A stretch of helix and a β-strand, side by side, ask two different things of a binder. The helix at this site exposes leucine and tryptophan, greasy side chains set among charged ones, while the strand offers backbone groups that need precisely placed hydrogen-bond partners. Here the target was an HTH asnC-type domain-containing protein, and the binder was a nanobody. All structures and effects on binding were computed with a model rather than measured.

Target: MSTTDPEERPEGILAILEEAHEPVALDAIDRRILHILHEDSHISQRALAAKVGLSAPSVAERVARLERTHVIKRHSIEVDWGALGFPMLVVIPMKFAANADPLRIVTELRQIPSLTEILILTGAHDMMARFRVRDHADLQRLLLERIWAIDGLESVETMISLGRVDDAAPLRHILPEDDQTPGRGEGRRGRS

Starting nanobody: EVQLVESGGGLVQPGGSLTLSCAASGFTFSENDMAWYRQAPGKKRELVAGIFDNGYTGYMDSVKGRFTISRDNAKNSVYLQMNSLRAEDTAVYYCATFLRESTGDEFSAVYTRLWGQGTLVTVSS

Predicted structure:
């Protein structure tokens, strides 16, 4: 009976997963610029140029290209949700029912003001939504008024985050500065 | 097997009243939130009223003051009292729950949606 659900990838949800899979070519200077901006996005062009050993116009052109190619997607801030009065992070993995319409479900979820993120998943769940709410009573209203109203969900799991541990420098792992081709004049920190 | 069975639908004149009943079996009723949804012809199913396991209730705006949801945990039943019925209340009414299962962790719960078969309410002018 539980295996009567043959639809594991509703057609519409796959359309949302469009991806640009052509990597942008980056040289060592581009990589160093990205690391510096990742640490201090408000650095002046002059200070950035000094750090990479180029003229300010040359750095400005490189940064503009990184923005144009969407390697740098946007400039934004990180907020403290607890300071804003919404300390509770609730994570809700969801499984679609047979014949569900995933585009409609995503559209309905996006109407919920407390929604912060939707991840489309492989595996046992079809998606995961994250919400910022005030307290347990607010979570109960979210479930009653919004989640229960969404047609097409077979099951949901509510999970309350107890804490968060950040990796302070994930860019170092993905985009190491330490070139494995020795013979450069520049000092380098090891990768990893 | 888990079942929800609605009853009490029928034909009624505008301004009339009906009481819908839903008998639940196969799960721990007192630990689960219950709800009534409705689906009018050509429209999507929508939440009408809900009642938490602790007895708190919620209603869609168009039925506040006219409809009352209640539960009787001893009888494993949920009810919808509908008063001052209007033509726009015509729909198939469904009893529903998100069936709650403990994960052994007080900070999470799994819910599986379960629907009844529905009962038709027709309000004819």
């Amino acid at each position: 009976m539980s295996t009567t659900d043959p639809e594991e990838r509703p057609e519409g949800i796959l359309a949302i997963l469009e991806e640009a899979h052509e990597p942008v070519a980056l040289d060592a200077i581009d990589r160093r610029i990205l690391h510096i901006l990742h640490e201090d996005s408000h650095i002046s062009q002059r200070a950035l140029a000094a750090k990479v050993g180029l003229s300010a116009p040359s750095v400005a052109e490189r940064v503009a290209r990184l923005e144009r190619t969407h390697v740098i997607k946007r400039h934004s801030i990180e907020v403290d949700w607890g300071a804003l009065g919404f300390p509770m992070l609730v994570v809700i993995p969801m499984k679609f029912a047979a014949n569900a319409d995933p585009l409609r479900i995503v559209t309905e979820l996006r109407q919920i003001p407390s929604l912060t993120e939707i991840l489309i998943l492989t595996g046992a769940h079809d998606m995961m939504a994250r919400f910022r709410v005030r307290d347990h009573a607010d979570l109960q209203r979210l479930l009653l008024e919004r989640i229960w109203a969404i047609d097409g969900l077979e099951s949901v799991e509510t999970m309350i985050s107890l804490g968060r541990v950040d990796d302070a420098a994930p860019l170092r792992h993905i985009l190491p500065e330490d070139d494995q081709t020795p013979g450069r004049g520049e000092g380098r920190r090891g990768r990893s | 097997e888990v079942q929800l069975v609605e009853s009490g639908g029928g034909l009624v004149q505008p301004g009339g009243s009906l009481t819908l009943s839903c008998a639940a079996s196969g799960f721990t009723f007192s630990e689960n939130d219950m709800a009534w949804y409705r689906q009018a012809p050509g429209k999507k199913r929508e939440l009408v009223a809900g009642i938490f396991d602790n007895g708190y209730t919620g209603y869609m705006d168009s039925v506040k003051g006219r409809f009352t949801i209640s539960r009787d945990n001893a009888k494993n039943s949920v009810y919808l009292q509908m008063n001052s019925l209007r033509a726009e209340d015509t729909a198939v009414y469904y009893c529903a729950t998100f069936l709650r299962e403990s994960t052994g962790d007080e900070f999470s719960a799994v819910y599986t949606r379960l629907w009844g078969q529905g009962t038709l309410v027709t309000v004819s002018s």

Numbering runs sequentially along each chain, not by an antibody scheme. All edits were to the 125-residue nanobody, and any residue numbered above 125 is the target's.

At the start, the nanobody's CDR3 loop paired with the target's strand from Glu154 to Ile160, while its other loops and framework gathered around the target's Leu144 and Trp148.

## Mutant 1: Gly58 and Val110

With serine in place of Gly58 and isoleucine in place of Val110, the nanobody scored above the starting design. Glycine had only grazed the target's Leu144, whereas serine rested against Glu145 and hydrogen-bonded to it. Isoleucine lay against Glu157, as valine had. The new bond may have helped, but the edits were not separated. This became the working design.

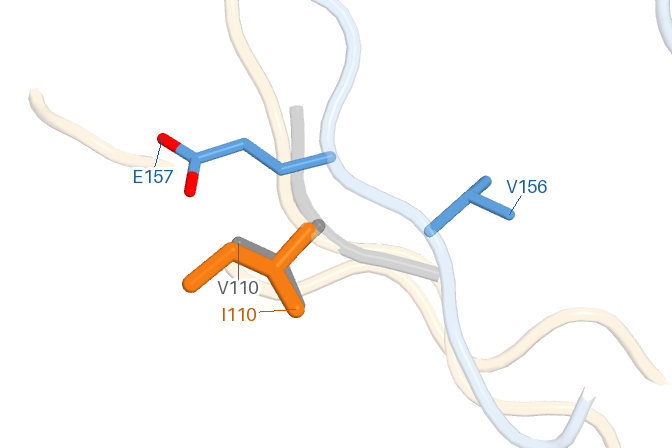
Isoleucine (orange) in place of Val110 (gray), with the target's Val156 and Glu157 in blue. In every panel, a dashed line is a polar contact in that particular model; a bond that most other predictions lack is treated as absent in the text.

## Mutant 2: Phe52 and Thr103

Proline in place of Phe52, with arginine in place of Thr103, scored far below the working design. Phe52 had covered the target's Gln140 and Leu144, while Thr103 hardly reached Glu157. The mutant could not be placed reliably, so blaming the lost cover is only a guess.

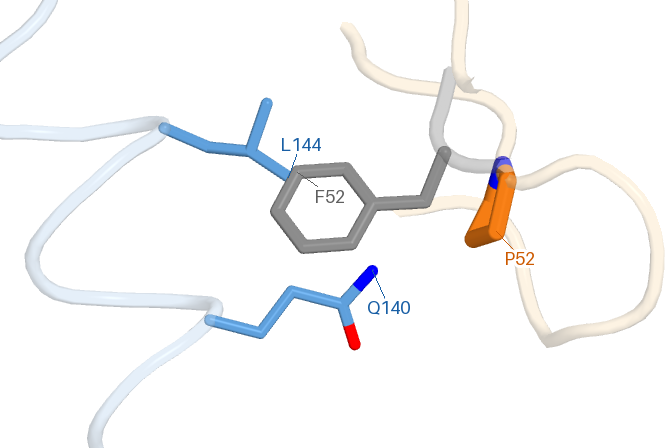
Proline in place of Phe52, beside the target's Gln140 and Leu144.

## Mutant 3: Tyr111 and Arg113

Asparagine in place of Tyr111 and tryptophan in place of Arg113 made binding far less likely, by the model. Both original residues had paired with the target's strand and leaned on Trp148, and arginine also bonded to the backbone of Trp148 and Ile150. No trustworthy structure emerged to show what survived.

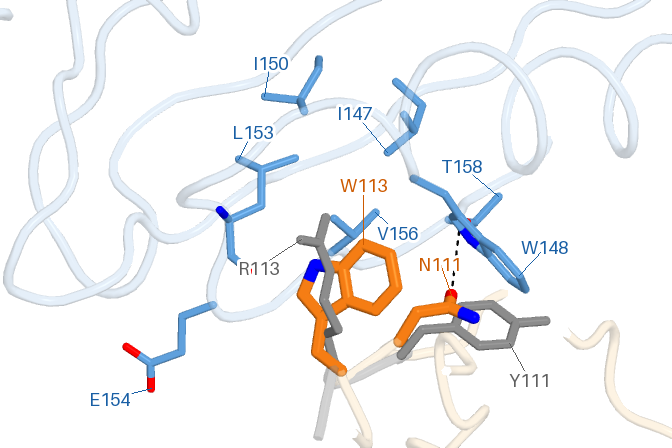
Asparagine in place of Tyr111 and tryptophan in place of Arg113, near the target's Trp148 and Val156.

## Mutant 4: Ala109 and Ile110

A mutant with serine in place of Ala109 and threonine in place of Ile110 scored far below the working design. Alanine had paired with the backbone of the target's Thr158, and isoleucine had lain along Glu157. Both edits added polarity, but with no dependable pose, the cause stayed unclear.

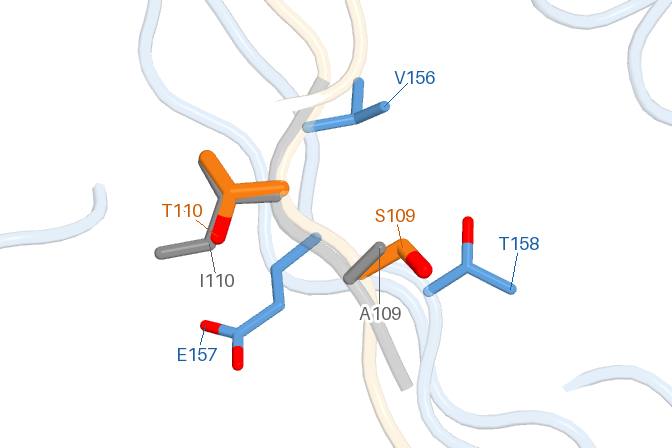
Serine in place of Ala109 and threonine in place of Ile110, opposite the target's Val156, Glu157 and Thr158.

## Mutant 5: Thr112

Arginine in place of Thr112 made the nanobody far more likely to bind, by the model. Threonine had skimmed the target's Glu154 and Ser155, and the longer arginine settled against Ser155. Its positive charge plausibly suited a strand carrying Glu154 and Glu157, although no salt bridge appeared. The edit was kept.

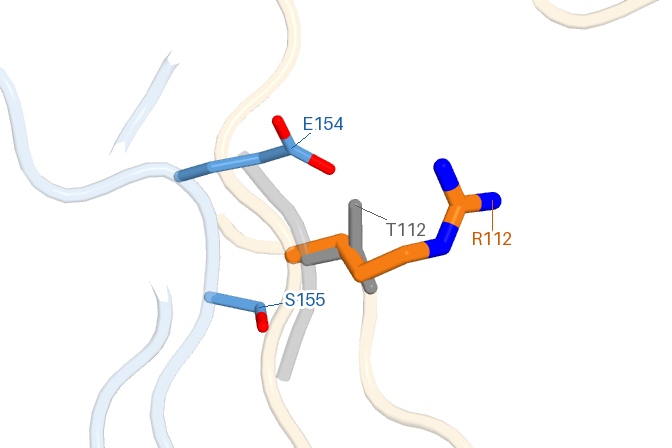
Arginine in place of Thr112, with the target's Glu154 and Ser155.

## Mutant 6: Phe107 and Ile110

Tyrosine in place of Phe107 and threonine in place of Ile110 together scored far below the new working design. Phe107 was by now only loosely engaged, and tyrosine gained a backbone bond to the target's Ile160 and contact with Leu162. Threonine, however, lost the packing against Glu157, which may have outweighed those gains.

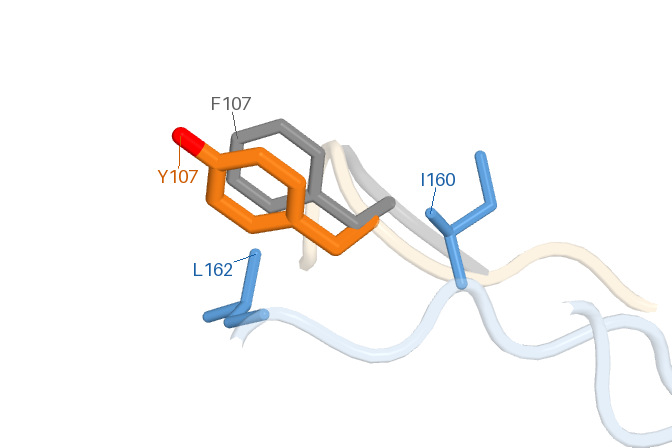
Tyrosine in place of Phe107, near the target's Ile160 and Leu162.

## Mutant 7: Arg112 and Arg113

By the model, binding was far less likely with tyrosine in place of Arg112 and lysine in place of Arg113. Arg112 had rested on the target's Ser155, while Arg113 hydrogen-bonded to the backbone of Trp148, Ile150 and Leu153. Lysine kept the charge but lacked arginine's broad fan of donors, a possible cause that the uncertain pose could not confirm.

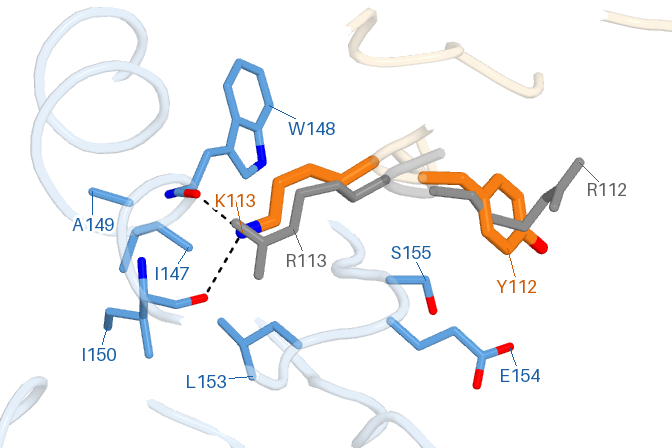
Tyrosine in place of Arg112 and lysine in place of Arg113, near the target's Trp148, Ile150 and Ser155.

## Mutant 8: Gly50

Valine in place of Gly50 scored far below the working design. Neither residue did more than brush the target's Leu144, yet the nanobody's Arg113 lost its backbone pairing with Glu154. Perhaps the added bulk shifted how the nanobody sat.

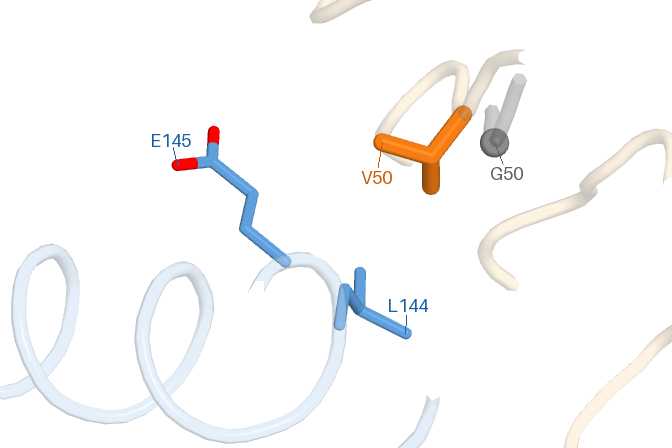
Valine in place of Gly50, with the target's Leu144 and Glu145.

## Mutant 9: Phe107 and Arg113

Isoleucine in place of Phe107, plus methionine in place of Arg113, left the nanobody far less likely to bind, by the model. Isoleucine made firmer contact with the target's Ile160. Methionine kept the backbone pairing with Glu154 but lost arginine's other hydrogen bonds and its contact with Trp148, making it the likelier culprit.

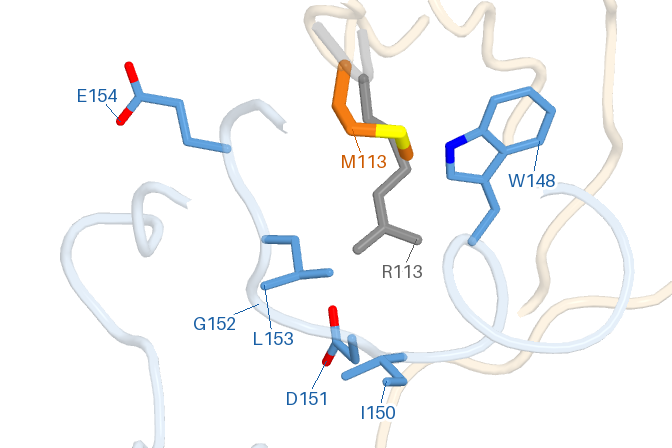
Methionine in place of Arg113, beside the target's Trp148, Ile150, Leu153 and Glu154.

## Mutant 10: Phe107

On its own, tryptophan in place of Phe107 scored below the working design. Both rings only skimmed the target near Thr158 and Ile160, with tryptophan also brushing His136. These faint contacts did not explain the drop.

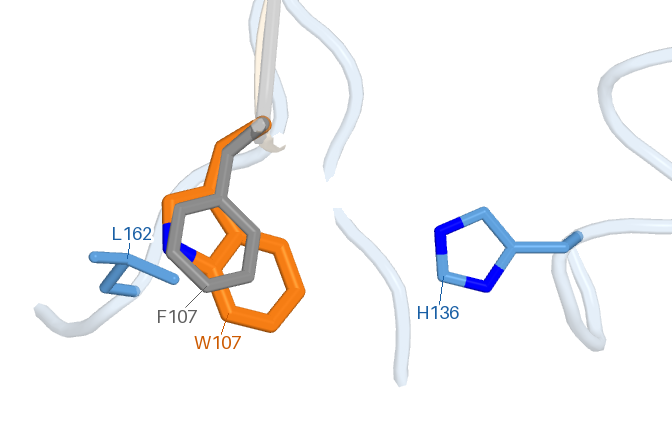
Tryptophan in place of Phe107, with the target's His136 and Leu162.

## Mutant 11: Ala109

Threonine in place of Ala109 scored about level with the working design. The bond to the target's Thr158, made through the backbone, persisted, and the nanobody's Ser108 gained one to Glu157 without evident benefit. Alanine stayed.

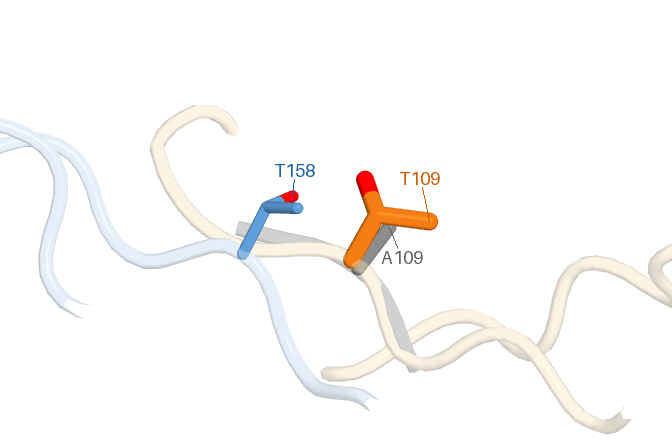
Threonine in place of Ala109, opposite the target's Thr158.

## Mutant 12: Phe98

With tyrosine in place of Phe98, the model found binding far less likely. The ring stayed on the target's Trp148 but traded contact with Leu144 for a bond to Leu153's backbone. Meanwhile, the nanobody's Arg112 left Ser155, and Arg113 lost its Trp148 packing and Ile150 bond. Accommodating one hydroxyl apparently unsettled both arginines.

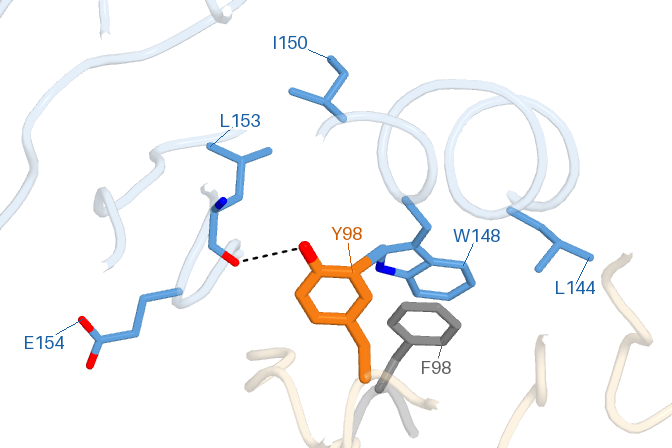
Tyrosine in place of Phe98, among the target's Leu144, Trp148 and Leu153.

## Mutant 13: Ala109 and Arg112

Serine in place of Ala109 and glutamate in place of Arg112 scored below the working design. Serine preserved the backbone bond to the target's Thr158. Glutamate still touched Ser155 but brought negative charge close to Glu154, suggesting repulsion. The nanobody's Arg113 also lost its bond to Leu153.

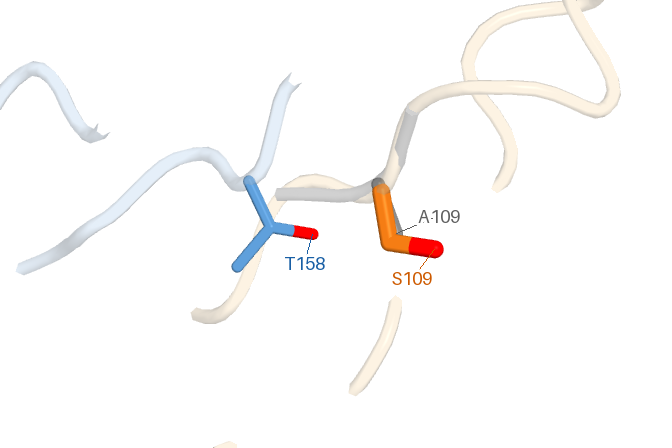
Serine in place of Ala109, with the target's Thr158.

## Mutant 14: Phe52 and Glu106

Leucine in place of Phe52 and proline in place of Glu106 made binding more likely, by the model. Leucine still covered the target's Gln140 and Leu144, though no longer Arg141. The nanobody's Tyr56, perhaps given room, settled onto Leu144 and Glu145, while its Phe98 left Leu144 and its Ser108 bonded to Glu157. Position 106 made no lasting contact either way, although proline may have stiffened the loop. Both edits were carried forward.

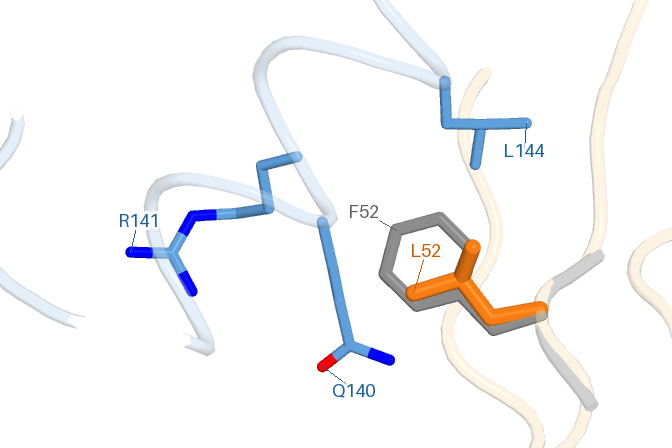
Leucine in place of Phe52, beside the target's Gln140, Arg141 and Leu144.

## Mutant 15: Tyr56 and Arg112

Combining serine in place of Tyr56 with leucine in place of Arg112 gave a mutant that scored far below the updated working design. Tyrosine had spanned the target's Arg141, Leu144 and Glu145, hydrogen-bonding to the glutamate, whereas serine scarcely reached Arg141. Leucine only grazed Ser155, where arginine had packed. Either loss could have mattered.

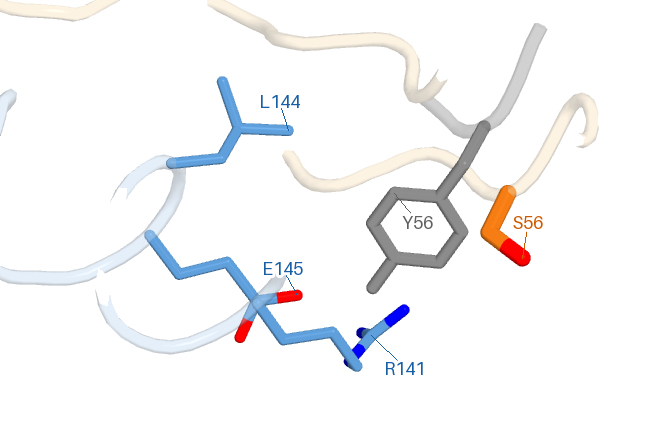
Serine in place of Tyr56, with the target's Arg141, Leu144 and Glu145.

## Mutant 16: Phe98 and Ala109

The model rated a mutant with tryptophan in place of Phe98 and asparagine in place of Ala109 far less likely to bind. The larger ring reached beyond the target's Trp148 to Leu153, Ser155 and Val156, but position 109 lost its backbone bond to Thr158, and the nanobody's Arg112 left Ser155. Either edit may have disturbed the strand pairing.

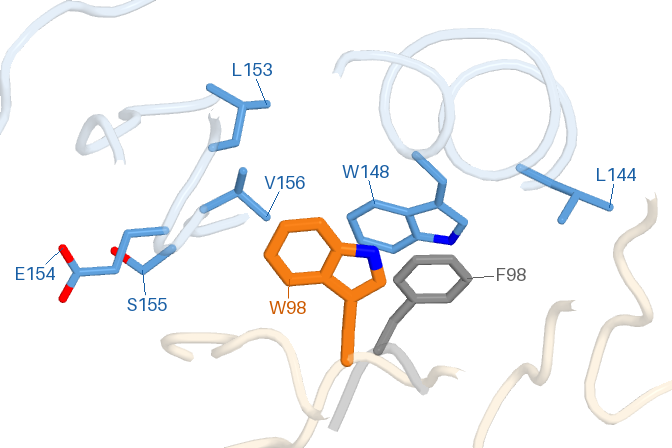
Tryptophan in place of Phe98, near the target's Trp148, Leu153, Ser155 and Val156.

## Mutant 17: Ala109

Threonine in place of Ala109, now alongside Leu52 and Pro106, again scored about the same as the working design. Its backbone bond to the target's Thr158 held. The nanobody's Tyr111 gained contact with Leu143, while its Ser108 lost a bond to Thr158. The edit was not kept.

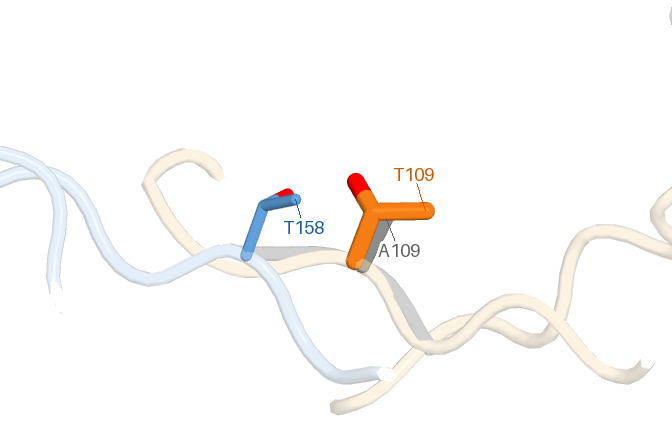
Threonine in place of Ala109, beside the target's Thr158.

## What the predictions favored

The best design was mutant 14, carrying Leu52, Ser58, Pro106, Ile110 and Arg112. It scored far above the start, though its predicted interface was only moderately confident.

Final nanobody: EVQLVESGGGLVQPGGSLTLSCAASGFTFSENDMAWYRQAPGKKRELVAGILDNGYTSYMDSVKGRFTISRDNAKNSVYLQMNSLRAEDTAVYYCATFLRESTGDPFSAIYRRLWGQGTLVTVSS

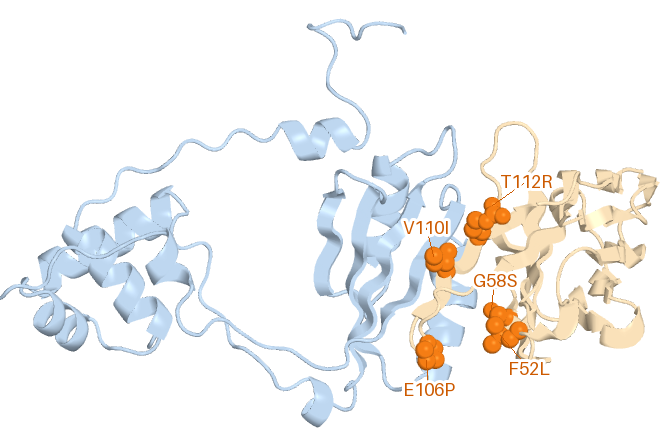
The final complex, with the target pale blue, the nanobody pale orange and side chains changed from the start as orange spheres.

Along the target's strand, the predictions favored backbone pairing through nanobody positions 109, 111 and 113. Alanine or threonine served at 109, and Tyr111 bridged strand and helix. Arginine at 112, near the target's glutamates, was the only gain isolated to one edit. Isoleucine at 110 and arginine's hydrogen-bond donors at 113 also looked valuable, though only paired edits tested them.

Over the helix, the preferred nanobody set Phe98 against Trp148 and Leu52 against Leu144, with Tyr56 and Ser58 meeting Glu145.

The predictions argued against valine at 50, larger rings at 98 and tryptophan at 107. Less directly, they also disfavored threonine at 110, a negative charge at 112 and replacing Arg113.